# Mutating a nanobody against Killer suppression protein

The target is Killer suppression protein from Candidatus Falkowbacteria.

Target sequence: MEIHYTKKALKKMCPDWQCIRSFGDLIGRITLRRIIELKAAACLEDLKNAPGRHEELKGDRRLQLSCRLDASRRLIYTPFGNPSDYIENNGLVWKKVNAVEIIEAVNYHQE

Starting nanobody, numbered sequentially rather than by an antibody scheme: QVQLQESGGGLVQAGGSLRLSCAASGSIFSLDLLGWYRQAPGKQRELVAVIYLGETFYADSVKGRFTISRDNAKNTVYLQMDSLRPEDTAVYYCNADYEGPVYRSYWGQGTQVTVSS

Every structure and binding effect here is a computational prediction, not a measurement.

## Trial 1: Asp32→Met/Glu99→Thr

Binder Asp32 in CDR1 forms a salt bridge with target Arg33, while Glu99 in CDR3 pairs with target Arg33 and Arg34. The change seems to hurt predicted binding badly. No reliable complex emerges, plausibly because both arginines lose their acidic partners. The starting design remains the current lead.

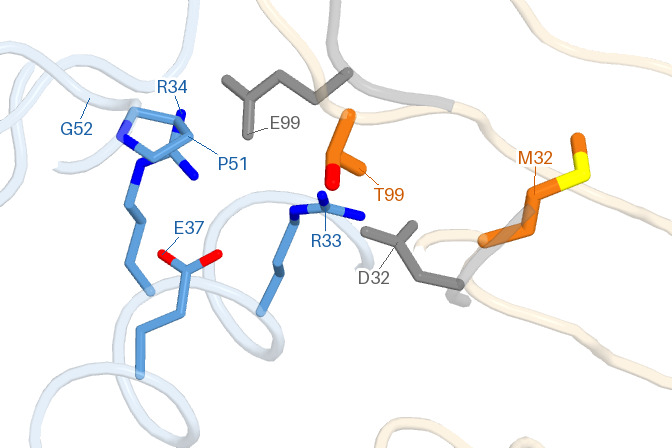
Asp32→Met/Glu99→Thr overlaid on the earlier pose, with old side chains gray, new ones orange and target residues, including Arg33 and Arg34, blue. The close-ups each come from a single predicted structure, whose polar contacts are dashed; the text follows the consensus of the predictions, so the two can differ.

## Trial 2: Leu33→Phe/Glu55→Tyr

Binder Leu33 in CDR1 rests against target Arg33, and Glu55 in CDR2 against target Ile36. The predicted outcome is a gain, and both mutations are kept. Phe33 reaches target Arg29, Leu32 and Arg33, while Tyr55 covers target Ile36, Lys39 and Ala40. The rings probably bury more of this helical surface, though neither can be credited alone.

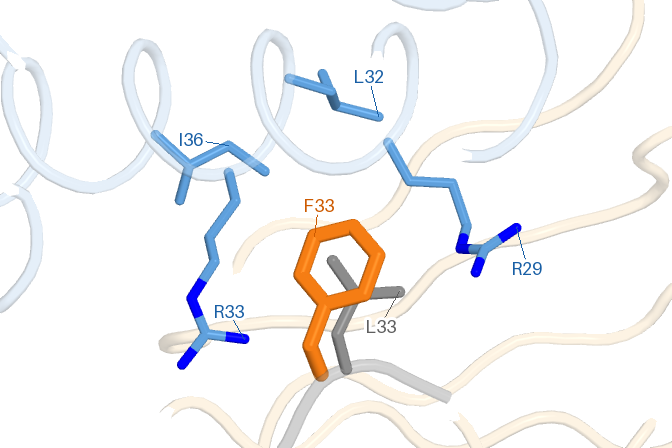
Leu33→Phe beside target Arg29, Leu32, Arg33 and Ile36.

## Trial 3: Asp97→Glu

Binder Asp97 in CDR3 forms a salt bridge with target Arg29. The model estimates that lengthening it diminishes binding, so Asp stays. Glu97 pairs with both target Arg29 and Arg33, but binder Asp32 loses its bridge to the latter, and binder Tyr37 and Ser105 each lose a hydrogen bond. The longer acid may disrupt more than it adds.

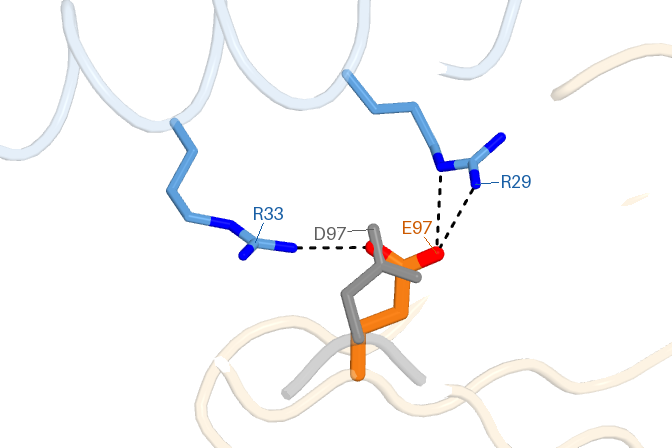
Asp97→Glu with target Arg29 and Arg33.

## Trial 4: Tyr58→Gly

Binder Tyr58 in CDR2 only grazes target Trp17. Predicted affinity is about level, and the mutation is not adopted. Glycine keeps the same marginal contact, suggesting that the ring contributes little.

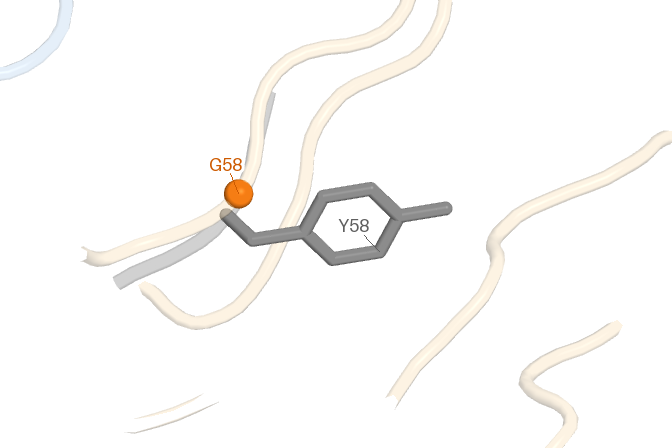
Tyr58→Gly, with no target residue near enough to draw.

## Trial 5: Phe57→Pro/Asp97→Leu

Binder Phe57 in CDR2 lies against target Asp16 and Ile36, and Asp97 still pairs with target Arg29. Modelled engagement of the target intensifies, making this variant the current lead.

Pro57 settles against target Trp17 and Leu32, and binder Val50 also gains contact with that tryptophan. Leu97 trades the salt bridge for packing against target Leu26, Arg29 and Ile30. Arginine has a hydrocarbon stem as well as a charged tip, so leucine may suit this patch, although the two mutations are not tested separately.

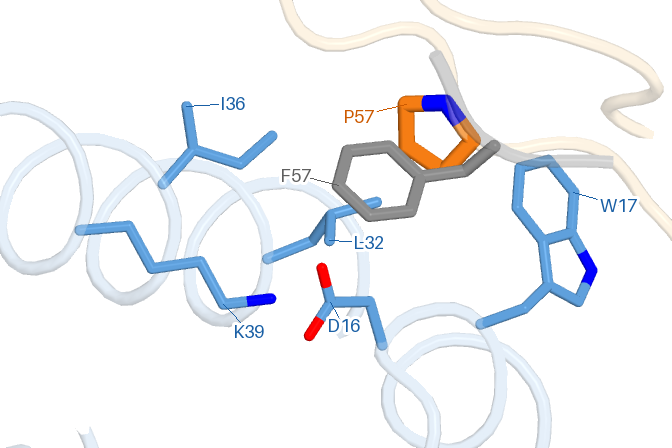
Phe57→Pro among target Asp16, Trp17, Leu32 and Ile36.

## Trial 6: Tyr103→Ser

Binder Tyr103 in CDR3 touches target Ile30 and Leu69, and hydrogen-bonds to target Arg34 and the Leu69 backbone. The variant is predicted to bind more tightly and becomes the current lead.

Ser103 merely brushes target Leu26 and Ile30. Elsewhere, binder Glu99 gains contact with target Ile30 and binder Ser105 recovers a hydrogen bond to target Arg29, while other contacts lapse. Removing the ring may let CDR3 settle better, but the contacts alone do not explain the gain.

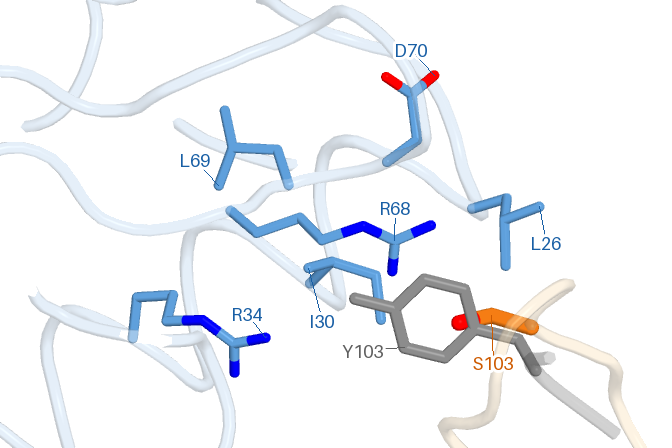
Tyr103→Ser near target Leu26, Ile30, Arg34 and Leu69.

## Trial 7: Leu53→Glu/Tyr55→Asp

In the binder's CDR2, Leu53 contacts target Ile36 and Glu37, and Tyr55 covers target Ile36, Lys39 and Ala40. The change appears to hurt severely in the prediction and is dropped. The model finds no dependable binding mode. Likely causes are lost cover over target Ile36 and repulsion from target Glu37.

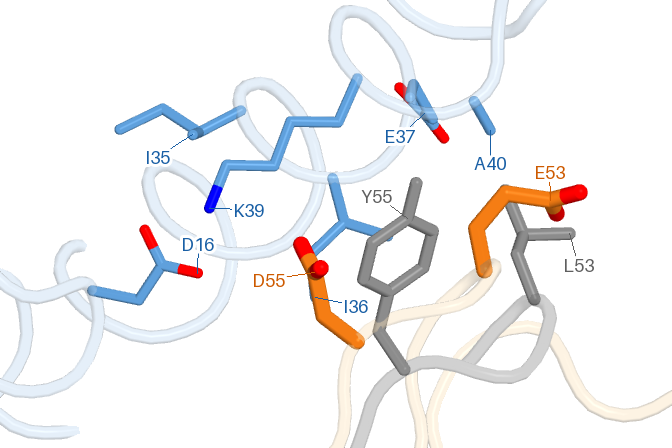
Leu53→Glu/Tyr55→Asp overlaid on the earlier pose, near target Ile36, Glu37, Lys39 and Ala40.

## Trial 8: Val50→Asp

Binder Val50 in CDR2 sits against target Trp17. Compared with the current lead, the computed outcome is a large loss, so Val stays. Asp50 leaves the tryptophan and forms a salt bridge with target Arg29, which loses its packing with binder Phe33. Stripping water from a charge in this hydrophobic spot probably costs more than the bridge repays.

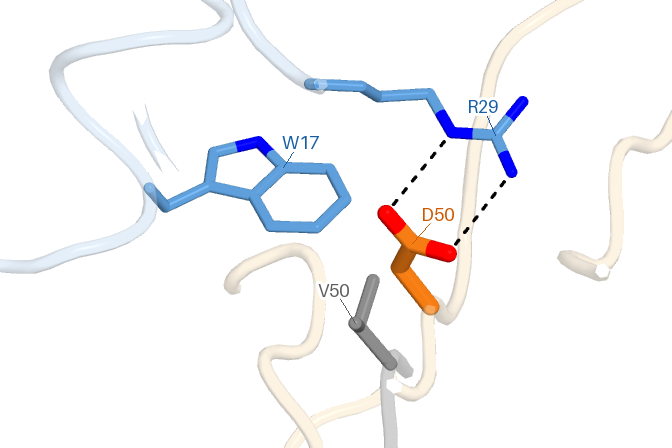
Val50→Asp with target Trp17 and Arg29.

## Trial 9: Tyr58→Ala

Binder Tyr58 still makes only glancing contact with target Trp17. The model estimates essentially unchanged binding, and the current lead stands. Alanine grazes the same residue, again suggesting that the ring is dispensable.

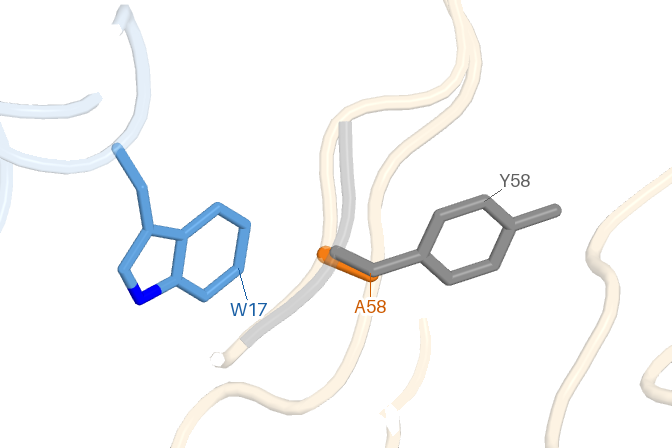
Tyr58→Ala beside target Trp17.

## Trial 10: Tyr55→Gln/Tyr58→Asn

Binder Tyr55 spans target Ile36, Lys39 and Ala40, while Tyr58 skims target Trp17. Predicted affinity falls, and neither mutation is kept. Gln55 retains only target Ile36, and Asn58 remains peripheral. Since position 58 tolerates other substitutions, reduced coverage at 55 is the likelier cause.

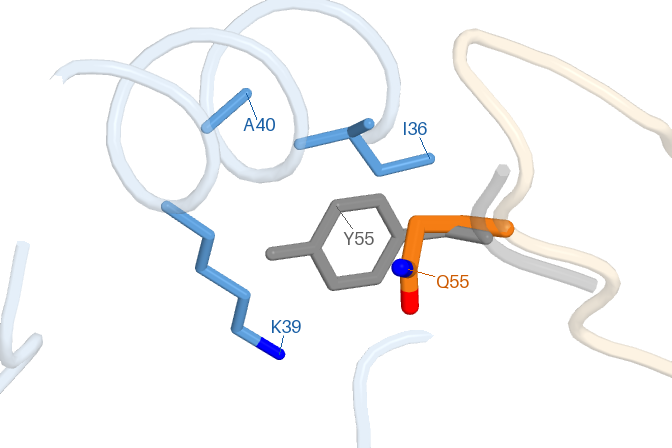
Tyr55→Gln with target Ile36, Lys39 and Ala40.

## Trial 11: Tyr52→Asn/Tyr58→Trp

Binder Tyr52 in CDR2 lies across target Arg33, Ile36 and Glu37, hydrogen-bonding to both charged residues; Tyr58 hardly meets target Trp17. Modelled engagement wanes sharply, and the variant is set aside. Asn52 scarcely reaches target Ile36, neighboring binder Leu53 and Tyr55 lose contacts, and Trp58 stays marginal. Losing the ring at 52 probably does most of the damage.

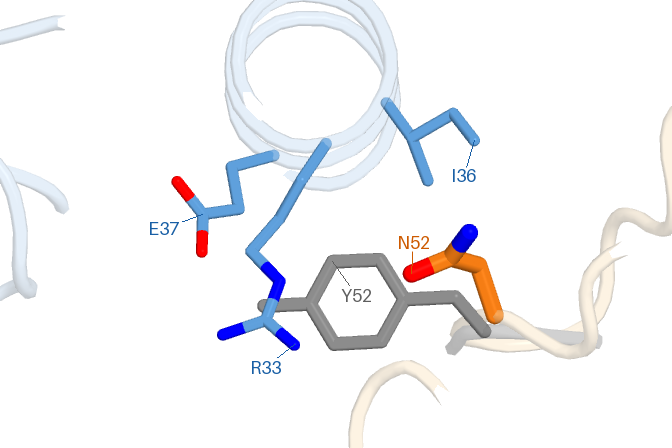
Tyr52→Asn with target Arg33, Ile36 and Glu37.

## Trial 12: Tyr58→His/Ser103→Tyr

Binder Tyr58 lightly touches target Trp17, as Ser103 does target Leu26 and Ile30. The variant is expected to bind more loosely than the current lead and is not retained.

His58 stays peripheral. Tyr103 contacts target Leu26, Ile30, Leu69 and Asp70, but binder Val50, Glu99 and Ser105 all lose interactions. Together with trial 6, this suggests that tyrosine here makes its contacts at the expense of others.

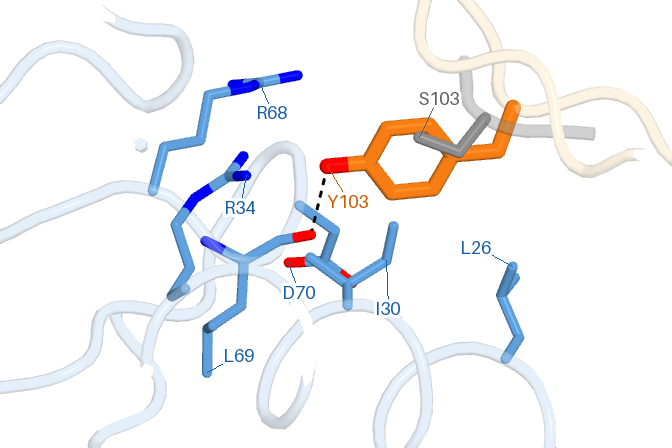
Ser103→Tyr near target Leu26, Ile30, Leu69 and Asp70.

## Trial 13: Phe33→Arg/Tyr52→Asp

Binder Phe33 leans on target Arg29 and Arg33, and Tyr52 spans target Arg33, Ile36 and Glu37. The change seems very damaging to predicted binding and is discarded. No trustworthy complex results. Plausibly, the new arginine repels the target's arginines and the aspartate repels target Glu37, while both rings' packing disappears.

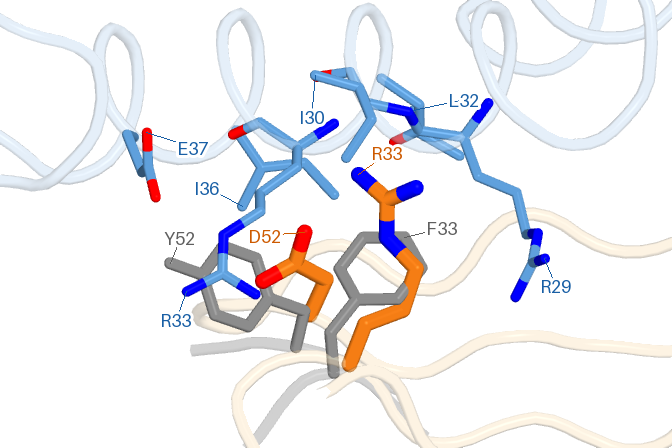
Phe33→Arg/Tyr52→Asp overlaid on the earlier pose, near target Arg29, Arg33, Ile36 and Glu37.

## Trial 14: Phe33→Gln/Tyr52→Phe

Binder Phe33 contacts target Arg29 and Arg33, while Tyr52 hydrogen-bonds to target Arg33 and Glu37. The predicted outcome is a loss, leaving the current lead in place. Gln33 hydrogen-bonds to target Arg29 but leaves target Arg33. Phe52 preserves the ring's packing without its hydrogen bonds. Either the missing ring at 33 or the missing hydroxyl at 52 could be responsible.

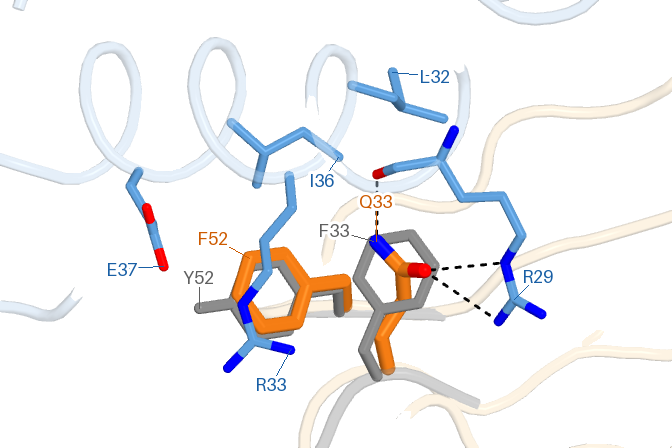
Phe33→Gln/Tyr52→Phe with target Arg29, Arg33, Ile36 and Glu37.

## Trial 15: Leu97→Tyr

Binder Leu97 nestles against target Arg29 and Ile30. The model estimates greatly diminished binding, so Leu stays. Tyr97 touches target Leu26 and Ile30 but not Arg29, which also loses contact with binder Leu47 and Ser105. The ring is probably too bulky for the arrangement around that arginine.

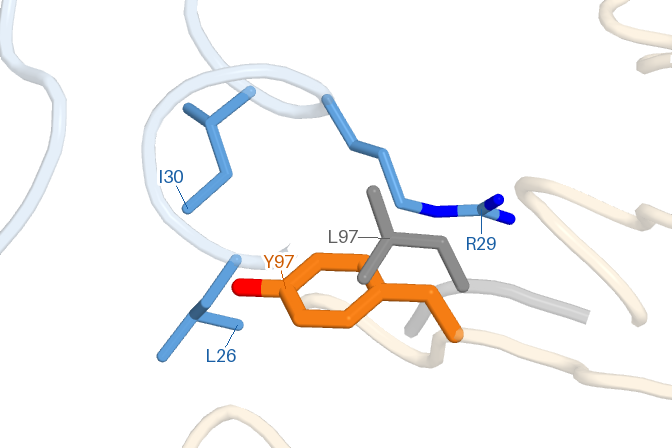
Leu97→Tyr with target Leu26, Arg29 and Ile30.

## Trial 16: Val50→Ala/Ser105→Gly

Binder Val50 touches target Trp17, and Ser105 in CDR3 hydrogen-bonds to target Arg29. Predicted affinity drops steeply, and neither mutation is kept. The binder cannot be placed reliably. Shortening both side chains presumably removes both interactions, but their shares are unknown.

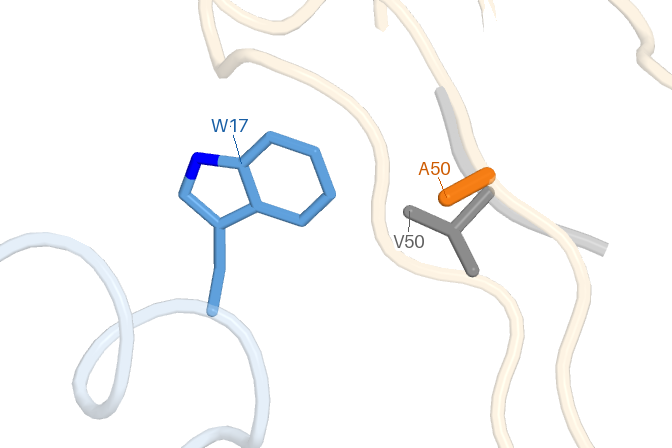
Val50→Ala overlaid on the earlier pose, beside target Trp17.

## The resulting design

The best design comes from trial 6 and carries Leu33→Phe/Glu55→Tyr/Phe57→Pro/Asp97→Leu/Tyr103→Ser. It is predicted to bind far better than the start, with a confidently modelled interface.

Final sequence: QVQLQESGGGLVQAGGSLRLSCAASGSIFSLDFLGWYRQAPGKQRELVAVIYLGYTPYADSVKGRFTISRDNAKNTVYLQMDSLRPEDTAVYYCNALYEGPVSRSYWGQGTQVTVSS

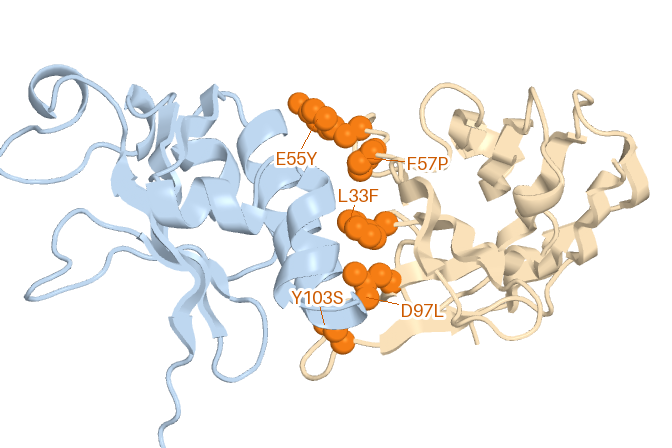
The final complex, with the target pale blue, the binder pale orange and side chains that differ from the start as orange spheres.

## What this target wants

The predictions favor hydrophobic and aromatic cover along the target's helical surface from Arg29 to Ala40. On the binder, that means Phe33, Leu53, Tyr55 and a medium-sized Leu97, with Tyr52 supplying both packing and hydrogen bonds. Target Trp17 is served by nonpolar binder Leu47, Val50 and Pro57.

The favored design also keeps polar partners for the arginines: acidic Asp32 and Glu99 around target Arg33 and Arg34, and Tyr37, Asn95 and Ser105 hydrogen-bonding to target Arg29. Binder position 103 fares better with serine than tyrosine, while 58 tolerates small replacements.

The predictions argue against Asp at binder position 50 and Glu or Tyr at 97. Paired mutations also warn against charges at 33, 52, 53 and 55, removing both acids at 32 and 99, or trimming 50 and 105 together. An extra salt bridge or a larger side chain is no assurance of better predicted binding if neighboring contacts suffer.